# Mutating a helical minibinder against a NUDIX hydrolase

The target was a NUDIX hydrolase from Chloroflexota, or possibly one domain of it. Its binding site spanned several strands, neighboring loops and the start of a helix.

Target sequence: MTVKYTRWLRSYVGHQRILQVRASGFVRNEAGQILLCRRADVMLWDVPGGTINLDESPAQGLVREVREETGLLLRPEKLIGIYSGPDFAWSYPNGDQSQILAIFFAARIVGGELQQAGHENVNVGFFDPNHLPPLLTRTRRMLADAFANRPEAAFDF

Starting binder, 63 residues: SEKEYEKKLEKLIEAVKKPLSADEIKELREATVDILDKMGNNPKFQKRLQKLLKAIFKKEEKQ

Predicted structure:
């Protein structure tokens, strides 16, 4: 299928609430700065990543999305956690309703060069972990789990 | 309360229409994100919050 899965699903269900699976990455450069992307659809800084398509694994989806949007080549190395629930619900300005299921990986940069912005992001950049831009509480929690670097992946009850 | 957040949102919408310093733009974005944390799933707020975030982004581009 050449069309993104979510767009295909919306052609059948319209604005109805769906479960939307996103793969996201905790990505640092050699200086320890955190890669963040400001998404065009919500205009907020968030961890990089995107919606998983059919016929790919979550790790494959993360690598594809980050390459498309930033030019960086990632190697996912560890599952940090899986997050969803009422706090991951979102209403888009066009009326679309989603609950996000976030699959969050630690990933290493193995190539590529950072591009200014892609089709889905208005900004990309590396931030000092002590001077992060404003983030939603759920994103700050995911980053806290990433920094804790626990052997076990986090999940929501 | 929803009514309290409604008043806060209207104040931010009016504030973004004025010339703002870099620090004021940062404060406006922080306040807007705080409302999004609480009311981001509320349909009554969604369109205005996204319009506000777009307006803030345009101000940030001009710096």
């Amino acid at each position: 299928m050449t069309v993104k899965y979510t767009r295909w699903l919306r052609s059948y269900v319209g604005h109805q609430r769906i479960l939307q699976v996103r793969a996201s990455g905790f990505v640092r450069n050699e200086a320890g700065q955190i890669l963040l992307c400001r998404r065009a659809d919500v205009m907020l800084w968030d961890v990089p990543g995107g919606t998983i398509n059919l016929d790919e694994s979550p790790a494959q989806g993360l690598v594809r999305e980050v390459r498309e949007e930033t030019g960086l080549l990632l190697r996912p190395e560890k599952l940090i956690g899986i997050y969803s629930g009422p706090d991951f619900a979102w209403s888009y300005p066009n009326g679309d309703q989603s609950q996000i299921l976030a699959i969050f990986f630690a990933a290493r940069i193995v190539g590529g060069e950072l591009q200014q912005a892609g089709h889905e992001n208005v900004n990309v950049g590396f931030f000092d972990p002590n001077h992060l831009p404003p983030l939603l509480t759920r994103t700050r929690r995911m980053l806290a789990d990433a920094f804790a670097n626990r052997p076990e992946a986090a999940f929501d009850f | 309360s929803e009514k309290e957040y409604e008043k806060k949102l209207e104040k931010l919408i009016e504030a973004v229409k004025k010339p703002l310093s870099a620090d004021e733009i940062k404060e406006l974005r922080e306040a807007t994100v705080d409302i999004l944390d609480k009311m981001g799933n509320n349909p009554k707020f969604q369109k205005r919050l996204q319009k506000l975030l777009k307006a803030i982004f345009k101000k940030e581009e001009k710096q």

All structures and binding outcomes described here were predicted by a computer model, and none was measured.

At the start, binder helix 2 lay against target L44, W90, P134, L136 and T137, and the following loop reached target A89. Helix 3 met target S91, P93, V42 to L44, V122 and R38. Each mutant was made from the current lead, the best design up to that point, and compared with it. All mutations were in the binder.

## Helix contacts with target R38, T137 and L44

E60→M, near the end of helix 3, was expected to hurt binding. The glutamate had formed a salt bridge with target R38, which neutral methionine could not replace, and the model found no reliable placement for the mutant.

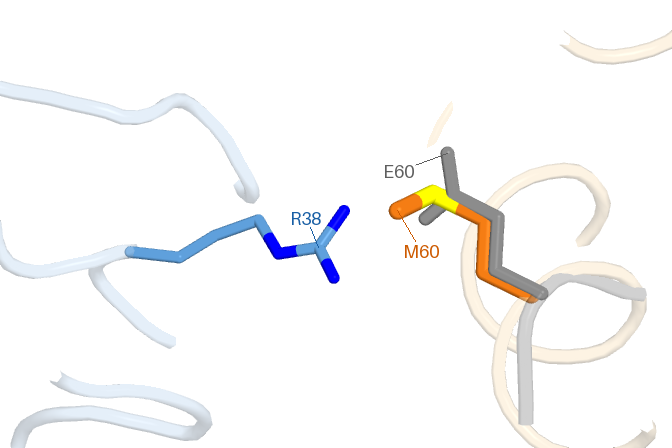
E60→M overlaid on the earlier pose beside target R38, with the old side chain gray, the new one orange and the target blue. Each close-up shows one of several predicted models, with close polar atoms joined by dashes; the text follows the consensus of the predictions, so the two can differ.

D37→W, in helix 2, was predicted to destabilize the complex. The aspartate had rested against target L136 and T137, hydrogen bonding to the backbone and side chain of T137. The mutant's pose was uncertain, but a bulky indole was probably a poor substitute for a small carboxylate at the start of a target helix.

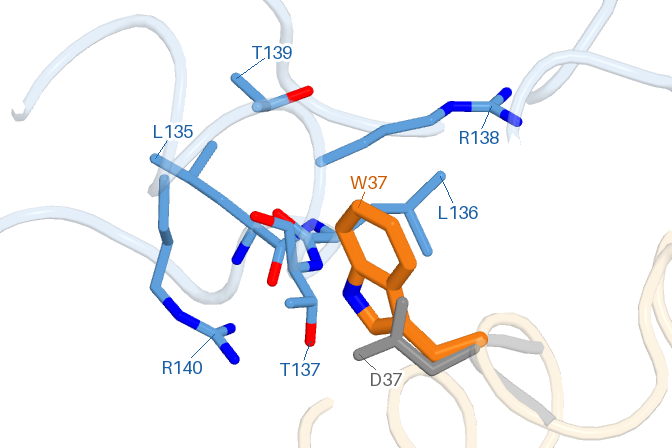
D37→W overlaid on the earlier pose, with target L135 through R140.

With L53→H, the design was less likely to bind, by the model. This helix 3 leucine had made a hydrophobic contact with target L44. A polar ring may have suited that surface less well, though no trustworthy pose emerged to show it.

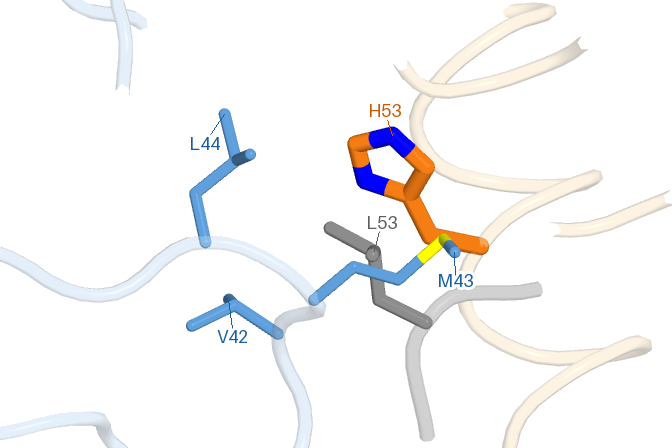
L53→H with target V42, M43 and L44.

E60→I was expected to hurt. Like methionine, isoleucine offered no charge to pair with target R38 and left the binder's placement unresolved. Together, these mutants suggested that the starting design relied on that salt bridge.

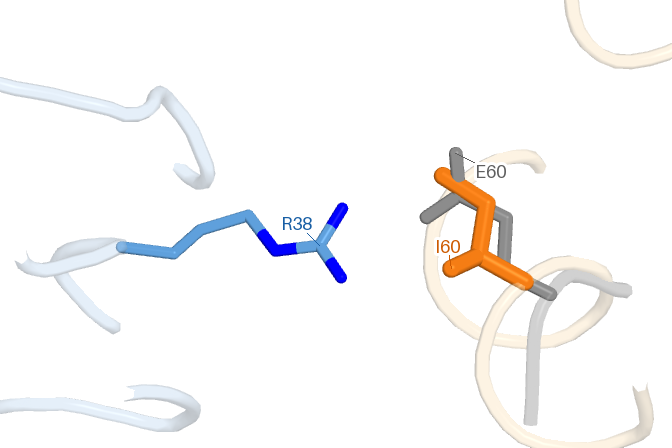
E60→I overlaid on the earlier pose beside target R38.

## Around target V42 and M43, and along helix 2

Q50→N, in helix 3, was expected to make little difference and was not kept. Glutamine had reached target V42 and P93, whereas the shorter asparagine reached only P93. Binder F57 also lost touch with target V122, apparently at little cost.

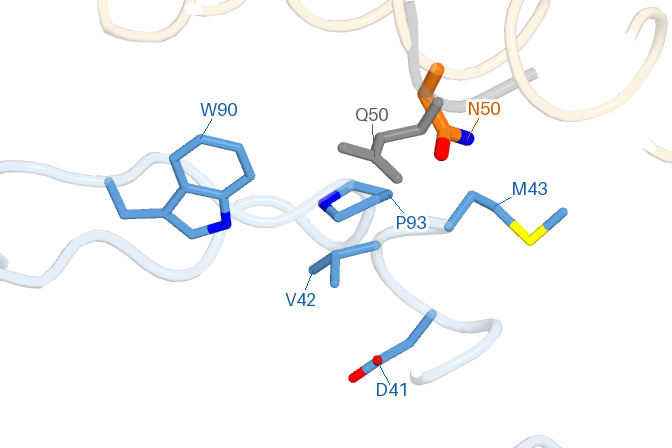
Q50→N with target D41, V42, M43, W90 and P93.

I35→V/F57→H was predicted to stabilize the complex and became the current lead. Position 35, in helix 2, had no lasting target contact before or after. In helix 3, F57 had touched target R38, M43 and V122, while histidine kept only M43. Binder P43 gained contact with target S91, and binder Q46 with target Y92 and P93. Meanwhile, binder E30 left target P134, and binder E60 lost its salt bridge. Closer seating of the start of helix 3 may have outweighed these losses, but neither mutation could be credited alone.

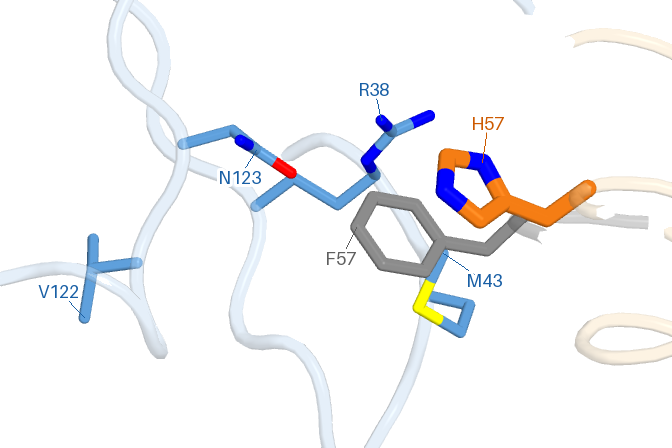
F57→H with target R38, M43, V122 and N123.

M39→H, in helix 2, made binding less likely, by the model. Neither side chain consistently touched the target, yet the pose shifted. Binder L53 gained target L44, but binder V33 and L36 lost target L44 and W90, respectively, and the backbone hydrogen bond from binder G40 to target S91 disappeared. The methionine may have supported the interface indirectly.

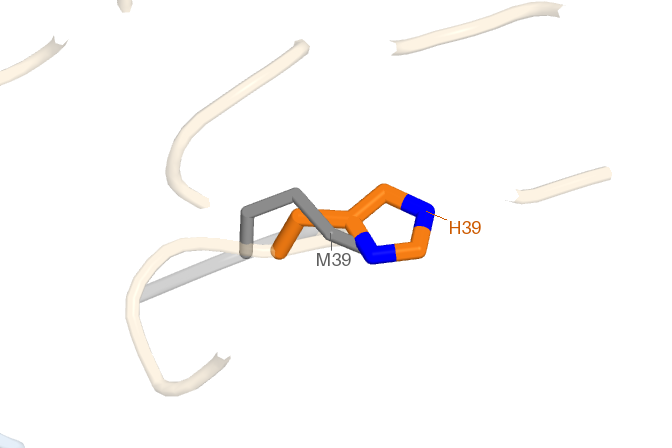
M39→H, with no target residue near enough to draw.

L53→A was expected to hurt badly. In the current lead, the leucine lay against target M43. Alanine's methyl group was probably too small to fill that space, and the model could not place the mutant with confidence.

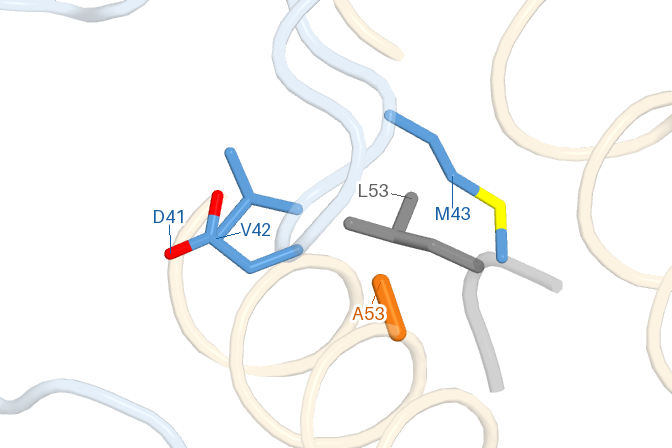
L53→A with target D41, V42 and M43.

## From target T137 across to the W90 strand

D37→N was predicted to destabilize the complex. Asparagine preserved the contacts with target L136 and T137, including the hydrogen bonds, although binder V33 lost target L44. The local contacts did not explain the result. One possibility was that a neutral amide made weaker hydrogen bonds here than a charged carboxylate.

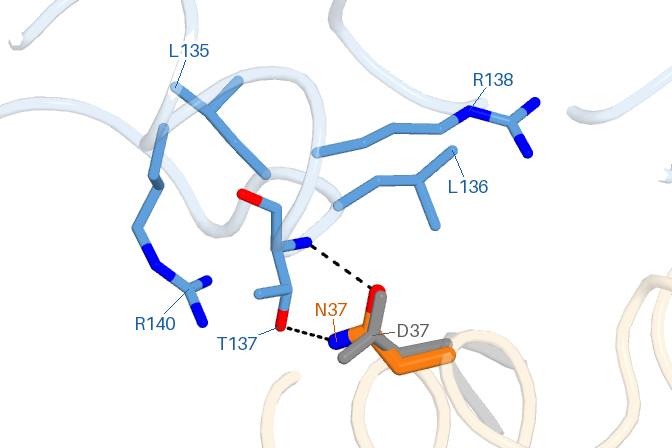
D37→N with target L135, L136, T137, R138 and R140.

The L53→F mutant was less likely to bind, by the model. Phenylalanine met target V42 in place of M43, while binder Q50 lost target V42 and binder L36 lost target L44. The larger, rigid ring seemed to disturb nearby packing despite being hydrophobic.

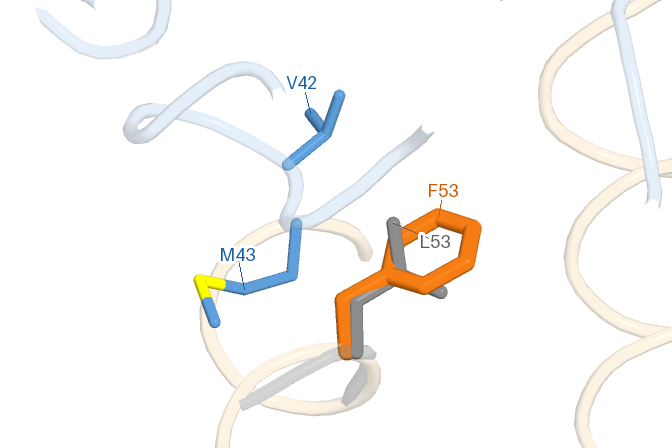
L53→F with target V42 and M43.

Q46→M/K62→E, both in helix 3, was expected to help and was carried forward. Q46 had contacted target W90 through P93 and hydrogen bonded to the backbone of target S91. Methionine gave up that bond and touched only target W90 and S91. Target V42 also exchanged binder Q50 for L53 as a partner. Position 62 made no persistent target contact in either form. A flexible, nonpolar side chain plausibly suited the tryptophan, but its effect could not be separated from that of the charge reversal.

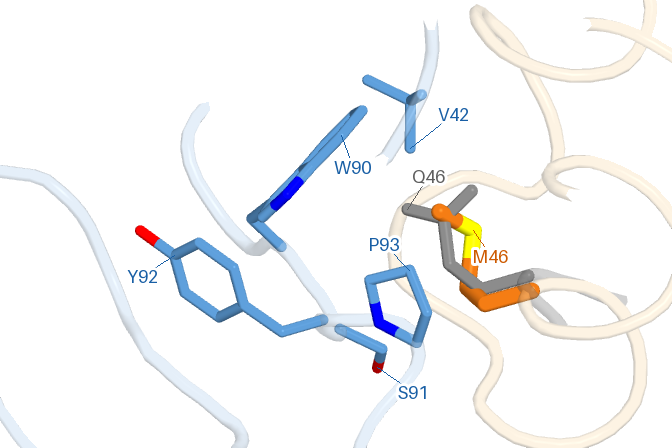
Q46→M with target V42 and W90 through P93.

L53→W/H57→D was predicted to destabilize the complex. Leucine had touched target V42, whereas tryptophan lay against target M43 and L44 and hydrogen bonded to the M43 backbone. Aspartate traded the histidine's contact with target M43 for a salt bridge to target R38. On helix 2, however, binder R29 lost its hydrogen bond to the target M43 backbone and its contact with target P134, and binder L36 lost target L136. The gains on one helix may have come at the other's expense.

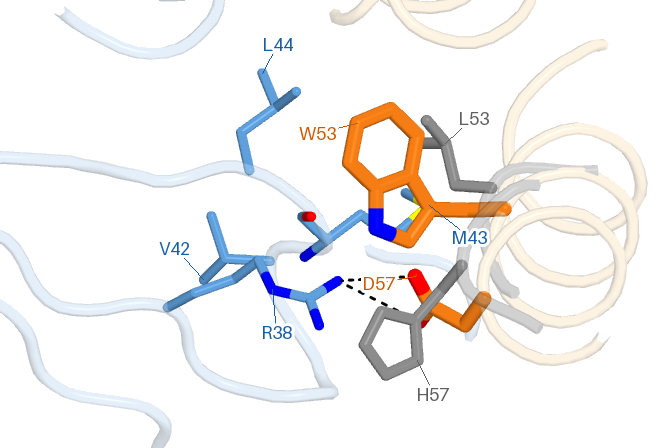
L53→W/H57→D with target R38, V42, M43 and L44.

## The middle of helix 2

L36→R/D37→E made the design far less likely to bind, by the model. L36 had sat between target W90 and L136. Arginine kept W90, lost L136 and reached target V42, hydrogen bonding to its backbone. Glutamate retained the aspartate's contacts. Elsewhere, binder V33, N41 and Q50 lost target L44, A89 and D41, respectively, while gains included the salt bridge from binder E60 to target R38. A charge in a hydrophobic patch was a likely cost, though the longer acid could also have contributed.

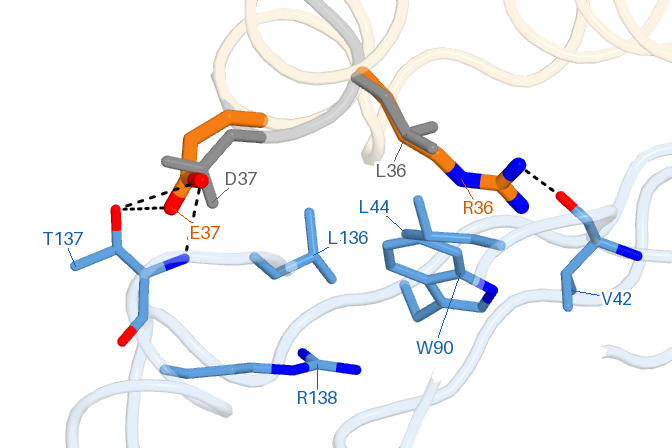
L36→R/D37→E with target V42, L44, W90, L136, T137 and R138.

T32→A was predicted to stabilize the complex and joined the current lead. Neither residue had a steady partner on the target, but binder L36 gained target V42, and binder R29 no longer sat close to the like-charged target R38. Alanine favors helices more than threonine does, and it may have let helix 2 settle into a better position.

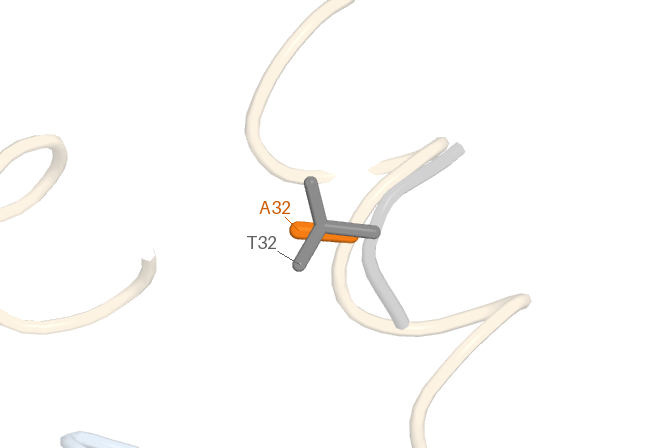
T32→A, with no target residue close enough to show.

## The rim near target M43 and A89

R29→V/K47→R was expected to hurt severely. R29, in helix 2, had touched target P134 and hydrogen bonded to the backbone of target M43, whereas valine kept only P134. In helix 3, K47 had grazed target P93, and arginine made fuller contact. Binder L36 lost target V42, and new contacts from binder E30, V33 and H57 did not compensate. The missing hydrogen bond was a plausible cause, although it was not tested alone.

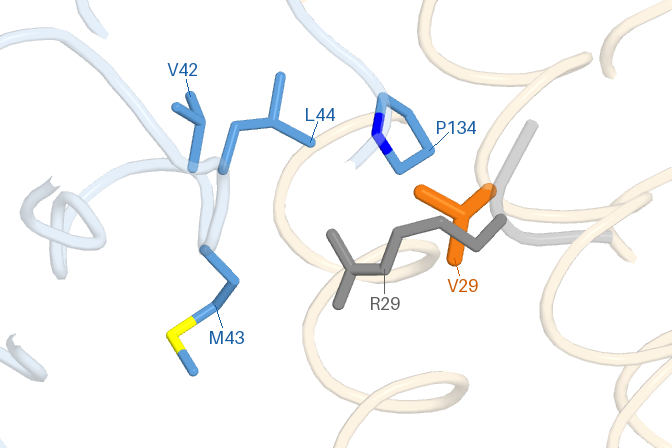
R29→V with target V42, M43, L44 and P134.

K54→P was predicted to destabilize the complex greatly. Proline still touched target M43, as lysine had, and binder P43 and Q50 gained contacts. Yet binder R29 lost its hydrogen bond to target M43, and binder V33 and L36 lost target P134 and V42, respectively. Lacking a backbone NH, proline probably distorted helix 3 and unsettled helix 2 with it.

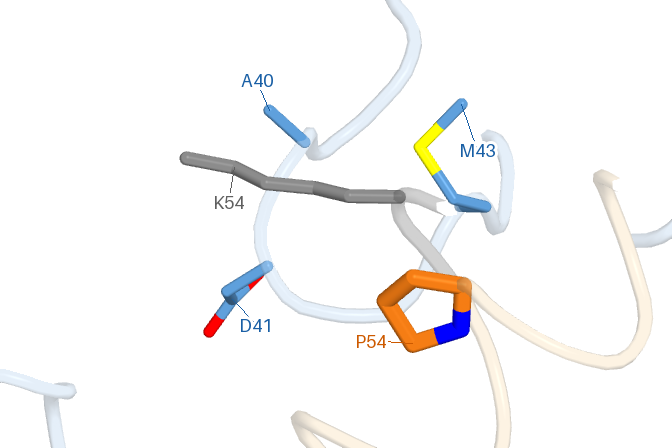
K54→P with target A40, D41 and M43.

With R29→A/N41→M, binding was much less likely, by the model. Alanine lost the arginine's hydrogen bond to target M43 and only brushed target P134. In the loop, methionine kept the asparagine's contact with target A89 and its backbone hydrogen bond to target S91. Binder H57 and E60 engaged target R38, while binder L36 lost target V42. The resemblance to R29→V/K47→R pointed toward position 29, without ruling out a cost from the loop mutation.

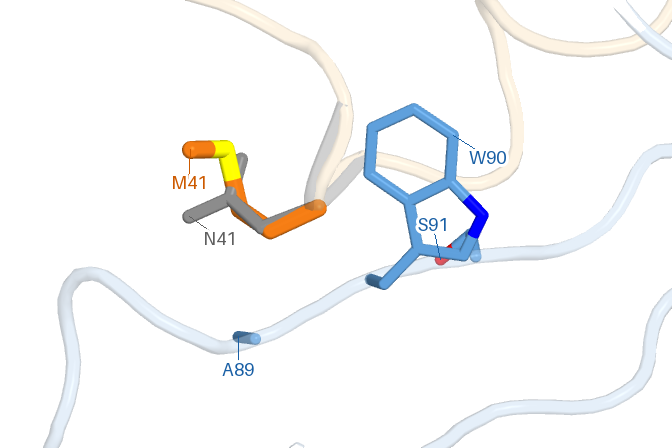
N41→M with target A89, W90 and S91.

## The interface as a whole

The best design carried T32→A/I35→V/Q46→M/F57→H/K62→E. By the model, it was far more likely to bind than the starting design, and its interface was predicted with confidence.

Final sequence: SEKEYEKKLEKLIEAVKKPLSADEIKELREAAVDVLDKMGNNPKFMKRLQKLLKAIHKKEEEQ

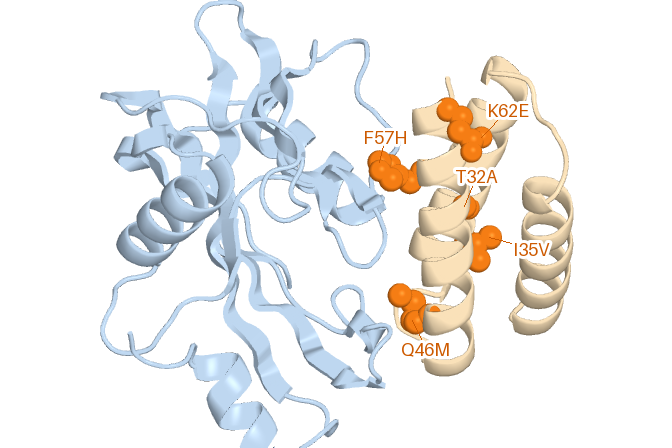
The final complex, with the target pale blue, the binder pale orange and side chains that differ from the start as orange spheres.

On helix 2, the predictions favored hydrophobic V33 and L36 against the patch formed by target V42, L44, W90, P134 and L136. Polar anchors flanked them. Aspartate at binder position 37 met target T137 and was preferred even to asparagine. Arginine at position 29 reached the target M43 backbone, though its value was inferred only from double mutants. In the loop, the backbones of binder G40 and N41 hydrogen bonded to target S91.

On helix 3, the predictions favored leucine at position 53, beside target V42, over smaller, polar or aromatic replacements. Methionine at 46, against target W90, and histidine at 57, against target M43, each arrived in a favorable pair. Position 50 accepted either amide in the starting design. Away from direct contact, alanine at 32 and methionine at 39 were preferred to the alternatives tried.

The predictions argued against proline within helix 3 and, less directly, against a charge at binder position 36. A salt bridge to target R38 appeared useful at the start, but the best design lacked it, and regaining it never rescued a mutant that had lost helix 2 contacts.